User: What surface does this nanobody cover on its target, the bacterial Activator of Hsp90 ATPase homologue 1/2-like C-terminal domain-containing protein?

Target: MTTPFFHGTFTLRRTWAATPQRIFRAWSDPAIKLQWFTGPMTDWTLTRHTLDFRVGGTELVTGRFNTSGMVPRFEARFHLIEPDQRLVYAYDLHHNDRFHSTTLASLILVPQGDKTEVAYTEQIVFFDGQDGTESRRHGTALQYDALDTLLHNGAIG

Starting nanobody: QVQLVETGGGLVQPGGSLRLSCTASGFTFSEYYMRWVRQAPGKGLEWLSGIFAGSDSTTYADSVKGRFTISRDNAKNTLYLQMNSLQPDDTAVYFCAAGKLTWLGILTDDDGFEYWGQGTQVTVSS

The two are predicted to dock like this:
Amino acid sequence: MTTPFFHGTFTLRRTWAATPQRIFRAWSDPAIKLQWFTGPMTDWTLTRHTLDFRVGGTELVTGRFNTSGMVPRFEARFHLIEPDQRLVYAYDLHHNDRFHSTTLASLILVPQGDKTEVAYTEQIVFFDGQDGTESRRHGTALQYDALDTLLHNGAIG
Amino acid sequence: QVQLVETGGGLVQPGGSLRLSCTASGFTFSEYYMRWVRQAPGKGLEWLSGIFAGSDSTTYADSVKGRFTISRDNAKNTLYLQMNSLQPDDTAVYFCAAGKLTWLGILTDDDGFEYWGQGTQVTVSS
């Protein structure tokens, strides 16, 4: 009956040649967020993205993996928004109808000359009896690599 | 055509060491999560170790932690398993497998392993 919980924590750090304003817009603008947050993968079909970027607002991302047909559902609520500086949100992740994990996430942007230091931290509880921390960290790092590409190519105004 | 080809198996005495290799072709090796799995005589498959794409982050089953080391060389499309302190119950056919991670690092049962090798026999004589 009782599947054990696993708790995990990771921090990703980047130094980007971009202003805090450009980086923060990647979370706040749905058209920009779609370009990196759902990638860099092409093996799934996104069916819905909504973003209400405000304290107490929500974000929904869901779709279907093309091979397995599994439906991931990401549902977030924003708790703290300090423009261009800090962001805190919590999110739930479902695999089909299974409640997989809950996460507290934080983003901190610190300007350093013409660059910005970025620290993104997740604290996760997994409900499925497995320690998924490294897999989540790796998948998140791929999202941040996609964002790096957008910032480098000047795609974010 | 996708291929994963394991080599390096053989007969070894208890306490000995072997290094397995898995050479990949037909897909972009550096984008794939790679695993080693074994099947002992009369037993099911046992997951041993995994290594993530791009970061070289690794995981290990408790049964091999501290004795086995997974690594990869993306320039050579090759996955390795260094096996130390081998014991008779490590006798098995060893397979490599490749799977591509999906969004948020999600691995589903159906999408977790896309390609498999033919296996290489490791025998530890007591």

Model: It covers a hydrophobic patch of strands bordered by loops and a helix. The binder's CDR3 sets Trp103 among target Phe37, Thr38, Trp44, Val61, Pro72 and Phe74, while CDR2 meets the target helix at Glu134, Ser135 and His138. Numbering is sequential along each chain, not an antibody scheme. Every structure and binding outcome here is computed rather than measured.

User: With that nanobody as the baseline, do Leu101Asn, Thr102Val and Trp103Ser damage binding?

Model: They do; predicted binding suffers badly. In the baseline, Leu101 rests on target His138, Thr102 meets target Phe65, and Trp103 hydrogen-bonds to the backbone of target Phe37. The variant cannot be placed reliably, but a small serine probably leaves the hydrophobic pocket unfilled.

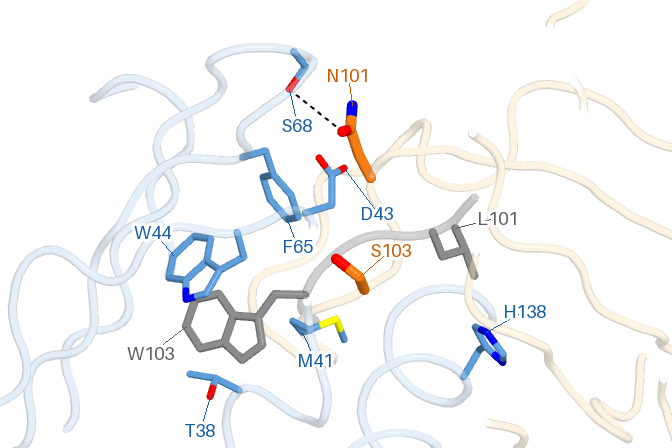
Trp103Ser and Leu101Asn, with old side chains gray, new ones orange and target residues blue, including Thr38, Trp44 and His138. Only one of the repeated predictions is pictured each time, with dashes for its possible hydrogen bonds; the discussion ignores those that don't recur across predictions.

User: Do Phe52Thr, Ser57Asn and Trp103Leu undermine what the baseline does well?

Model: Yes, they are predicted to undermine it severely. Phe52 ordinarily lies along the target helix, and Ser57 hydrogen-bonds to target Glu134. No dependable pose emerges, plausibly because both binding loops lose an aromatic ring.

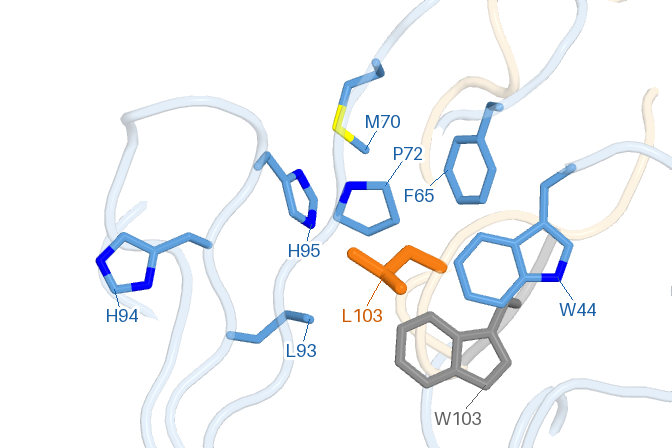
Trp103Leu laid onto the baseline pose, with target Trp44, Phe65, Pro72 and Leu93.

User: How do Phe52Leu, Trp103Met and Asp110Leu alter the interaction?

Model: The predicted interaction is diminished, and the pose changes. Leu52 keeps target Glu134 and His138 but loses Ser135. Met103 sits outside the tryptophan's pocket, against target Gly39, Pro40, Leu142 and Gln143. Leu110 newly reaches target Gln130 and Gly132, apparently without compensating.

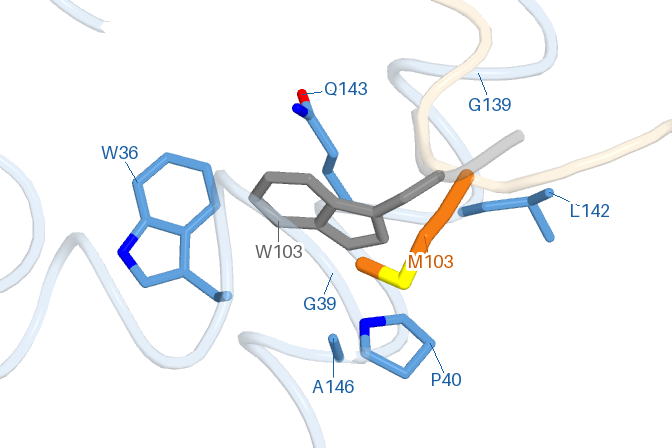
Trp103Met, with the old binder laid onto the new pose, near target Gly39, Pro40, Leu142 and Gln143.

User: Characterise the binding outcome of Ser57Gly, Leu101Phe and Leu104Tyr.

Model: Greatly impaired binding is predicted. Glycine removes the hydroxyl available to target Glu134, and bulkier rings replace the leucines touching target His138 and Leu93. Crowding is possible, though there is no trustworthy structure to show it.

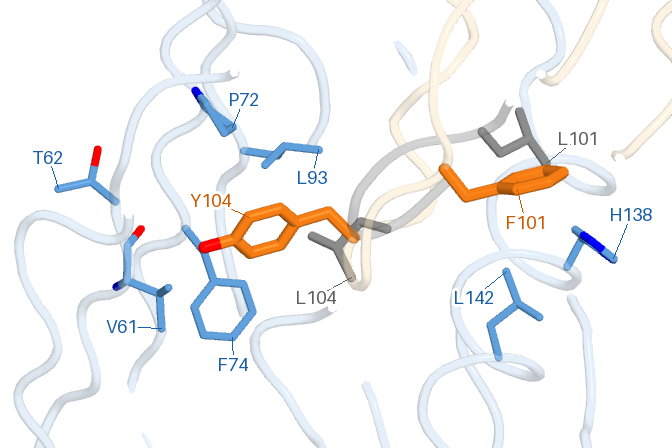
Leu104Tyr and Leu101Phe, with target Phe74, Leu93 and His138.

User: I only have budget for variants that improve binding. Does Ala53Pro with Ser55Thr and Asp111Gly qualify?

Model: It qualifies; predicted binding goes up sharply, and this becomes the baseline. Pro53 trades alanine's backbone hydrogen bond to target His138 for packing against that residue. Position 55 goes from grazing target His138 to grazing Glu134 and Arg137. Gly111 gives up the contacts with target Thr67 and Ser68, and binder Gly105 loses its hydrogen bond to target Ser135. Proline may stiffen CDR2 and glycine may relax CDR3, but the contacts alone do not explain the gain.

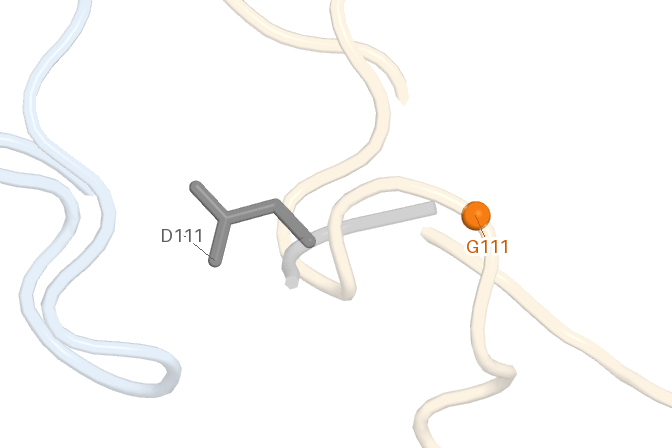
Asp111Gly, with the old binder laid onto the new pose and no target residue close enough to draw.

User: Assess whether Thr55Ser, Thr108Asp and Glu114Gln damage binding.

Model: They don't; predicted binding improves, making this the new baseline. Thr108, which now touches target Asp43, becomes an aspartate that meets target Phe65 and Thr67 and hydrogen-bonds to Ser68's backbone and side chain. A carboxylate suits those donors, though its contribution is not isolated. The restored Ser55 makes no lasting contact, Gln114 newly brushes target Thr67, and binder Gly105 regains its bond to target Ser135.

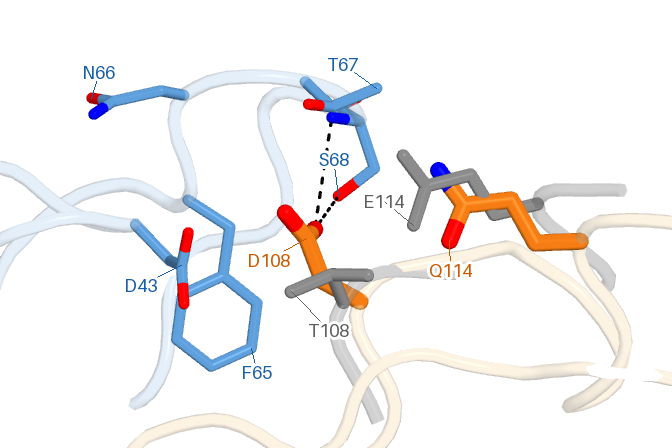
Thr108Asp and Glu114Gln, with target Asp43, Phe65, Thr67 and Ser68.

User: Do Pro53His, Ser57His and Lys100Arg undermine this baseline's strengths?

Model: Yes, heavily, according to the prediction. His53 only skims target His138, and position 57 switches its hydrogen bond from target Glu134 to Arg137. Lys100's salt bridge to target Asp43 fades to a glancing contact with arginine. Those losses seem to outweigh binder Leu101's added contact with target Ser135.

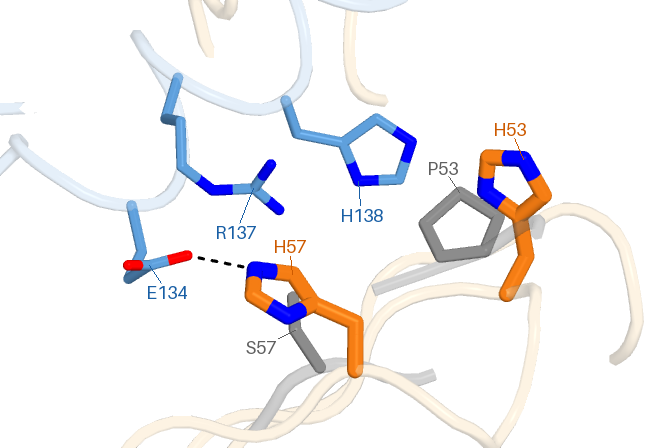
Ser57His and Pro53His, with target Glu134, Arg137 and His138.

User: State how Phe52His, Thr102Arg and Trp103Tyr alter the interaction.

Model: The computed interaction is greatly diminished, with no credible placement. Thr102 had been lying against target Asp43 and Phe65. More polar rings at binder positions 52 and 103 may suit the helix face and hydrophobic pocket poorly, but the effects cannot be separated.

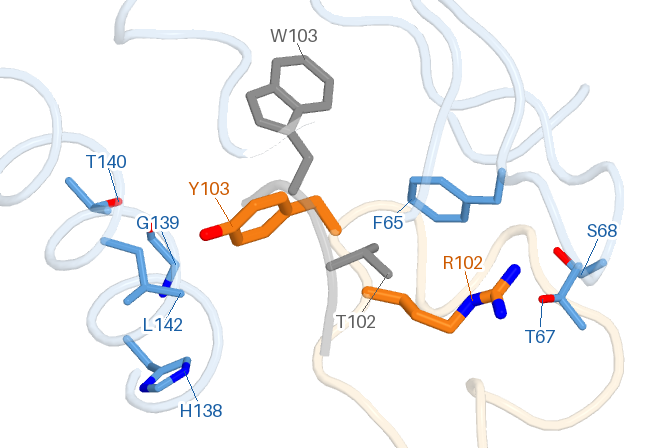
Trp103Tyr and Thr102Arg laid onto the baseline pose, with target Phe65, Thr67 and His138.

User: What is the binding outcome of Thr102Arg, Ile106Leu and Asp109Tyr?

Model: Impaired binding is predicted. Arg102 keeps threonine's contacts and adds a salt bridge to target Asp43, Tyr109 presses closer to target Ser68, and binder Asp110 pairs with target Arg98. Leu106 retains target Leu93 and His95 but loses Phe65. Isoleucine's shape may matter more than the added charge pairs, though the contacts leave this unsettled.

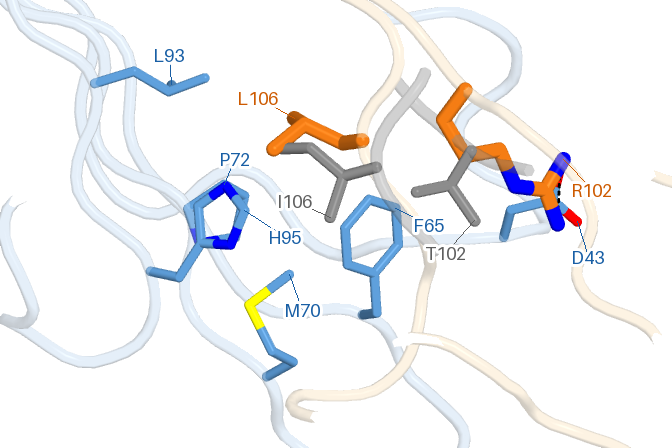
Ile106Leu and Thr102Arg, with target Asp43, Phe65, Leu93 and His95.

User: Does Ser57Gly with Leu101Phe and Trp103Phe qualify for my budget?

Model: It doesn't; predicted binding goes down steeply, and the pose is uncertain. The mutations remove the side-chain donors for target Glu134 and the Phe37 backbone while enlarging the residue beside target His138. Any of these could contribute.

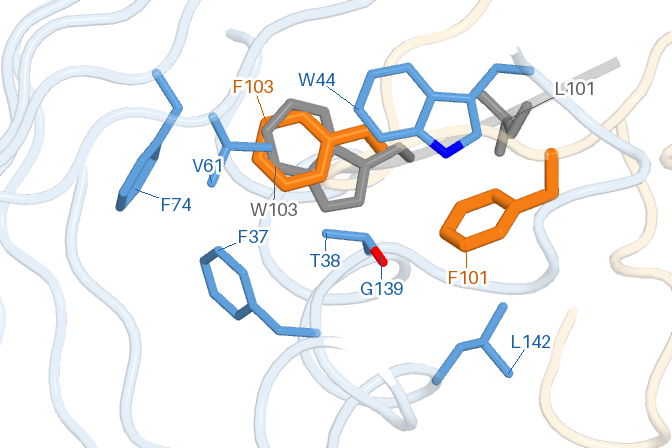
Trp103Phe and Leu101Phe, with target Phe37, Trp44, Phe74 and Leu142.

User: Assess whether Thr102Tyr, Trp103Phe and Gly111Leu damage binding.

Model: They do; modelled binding suffers. Phe103 touches target Thr38, Trp44 and Gln143 but loses Phe37, Val61, Pro72 and Phe74, suggesting a poorly filled pocket. Binder Ile106 also loses target His95. This comes despite Tyr102 hydrogen-bonding to target Asp43, and binder Leu104 reaching target Phe74 and Tyr91 and bonding to Arg136. Position 111 stays out of steady contact.

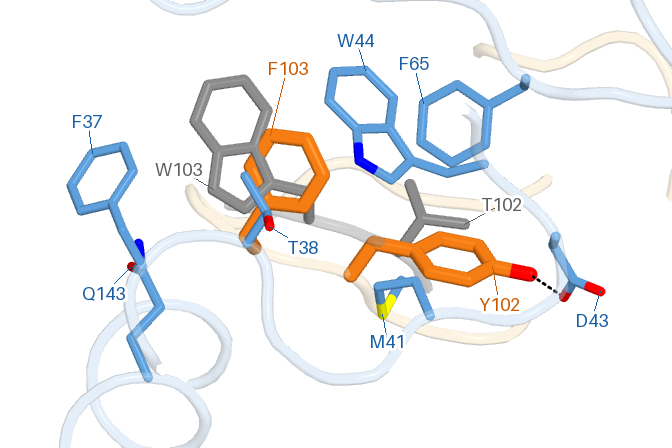
Trp103Phe and Thr102Tyr, with target Thr38, Asp43, Trp44 and Gln143.

User: Do Ser55Tyr, Leu101Arg and Asp108Trp undermine the baseline?

Model: Yes, predicted binding is far weaker, in a different pose. Trp108 gives up the hydrogen bonds to target Ser68 and lies against target His95 and His100. Arg101 exchanges packing against target His138 for a hydrogen bond to Ser135, while position 55 remains unengaged. The original side chains plausibly helped hold CDR3 in register.

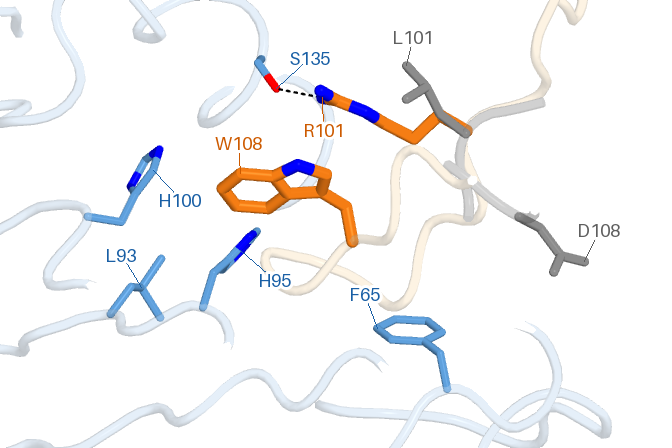
Asp108Trp and Leu101Arg, with the old binder laid onto the new pose, near target His95, His100 and Ser135.

User: How do Lys100Arg, Thr102Lys and Trp103Phe alter the interaction?

Model: They leave the predicted interaction about the same, so the baseline stays. Arg100 preserves the salt bridge to target Asp43, and Lys102 still meets target Asp43 and Phe65. Phe103 lacks tryptophan's hydrogen bond but here nestles among target Phe37, Trp44, Val61, Phe65, Pro72 and Phe74, while binder Ile106 gains target Pro72. This round suggests that phenylalanine can serve when its neighbours let it seat fully.

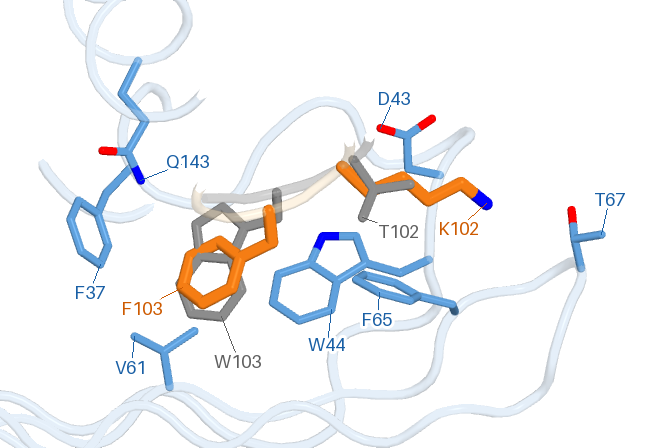
Trp103Phe and Thr102Lys, with target Phe37, Asp43, Trp44 and Phe65.

User: Characterise the outcome of Pro53Asn, Lys100Tyr and Asp108Ile.

Model: Severely impaired binding is expected, and no reliable arrangement appears. Tyrosine cannot form the salt bridge to target Asp43, isoleucine's side chain cannot hydrogen-bond to target Ser68, and the proline ring beside target His138 is gone. The losses probably add up.

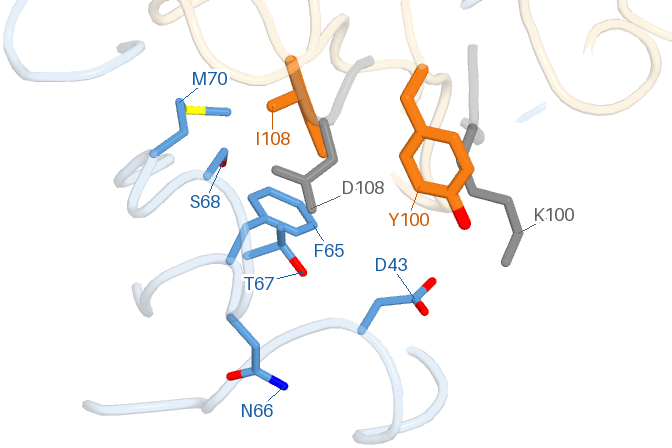
Asp108Ile and Lys100Tyr, with target Asp43, Phe65, Thr67 and Ser68.

User: Does Trp103Tyr with Leu104Lys and Ile106Pro earn a place in my budget?

Model: It doesn't; predicted binding drops a long way. In the baseline, Leu104 contacts target Leu93 and Arg136, and Ile106 covers target Phe65, Leu93 and His95. The variant's placement is unresolved, but a hydroxyl and a charge likely suit this greasy patch poorly, and proline may distort the loop.

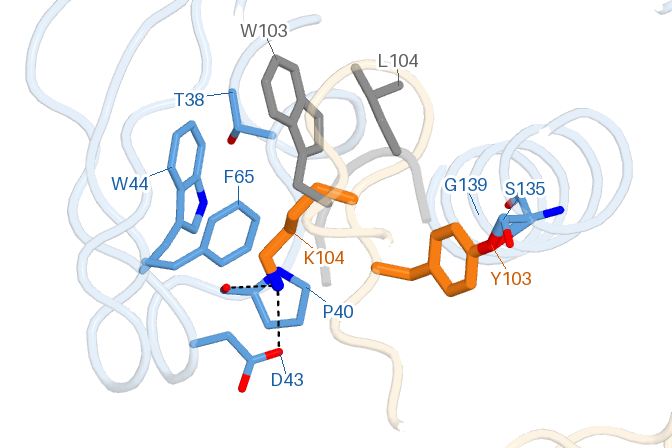
Trp103Tyr and Leu104Lys, with target Thr38, Trp44, Phe65 and Ser135.

User: Which design ranks best overall?

Model: The baseline from round six, predicted to bind far better than the start. It carries Ala53Pro, Thr108Asp, Asp111Gly and Glu114Gln.

Final nanobody: QVQLVETGGGLVQPGGSLRLSCTASGFTFSEYYMRWVRQAPGKGLEWLSGIFPGSDSTTYADSVKGRFTISRDNAKNTLYLQMNSLQPDDTAVYFCAAGKLTWLGILDDDGGFQYWGQGTQVTVSS

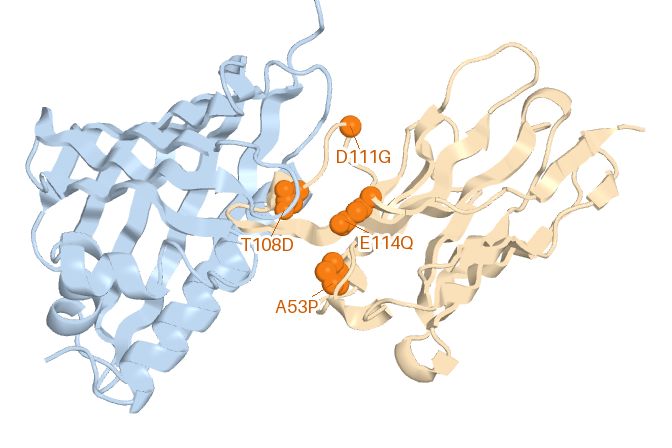
The whole final complex, target pale blue and binder pale orange, with side chains that differ from the start as orange spheres.

User: What does this target want from a binder?

Model: The predictions favor an aromatic residue filling the pocket at binder position 103, most dependably tryptophan, with hydrophobic Leu104 and Ile106 over the neighbouring strands. Along the target helix, they favor packing from binder Phe52, Pro53 and Leu101, with hydrogen bonds from Ser57 and the Gly105 backbone. At the rim, they favor a positive charge at binder 100 for target Asp43 and a small acceptor, aspartate, at binder 108 for target Ser68.

They disfavor sets that put a nonaromatic residue or tyrosine at 103, bulk or polarity at 101 and 104, or a hydrophobic side chain at 108. Because the mutations come in groups, each preference is an inference, but added contacts at the edges do not appear to repay lost packing in the centre.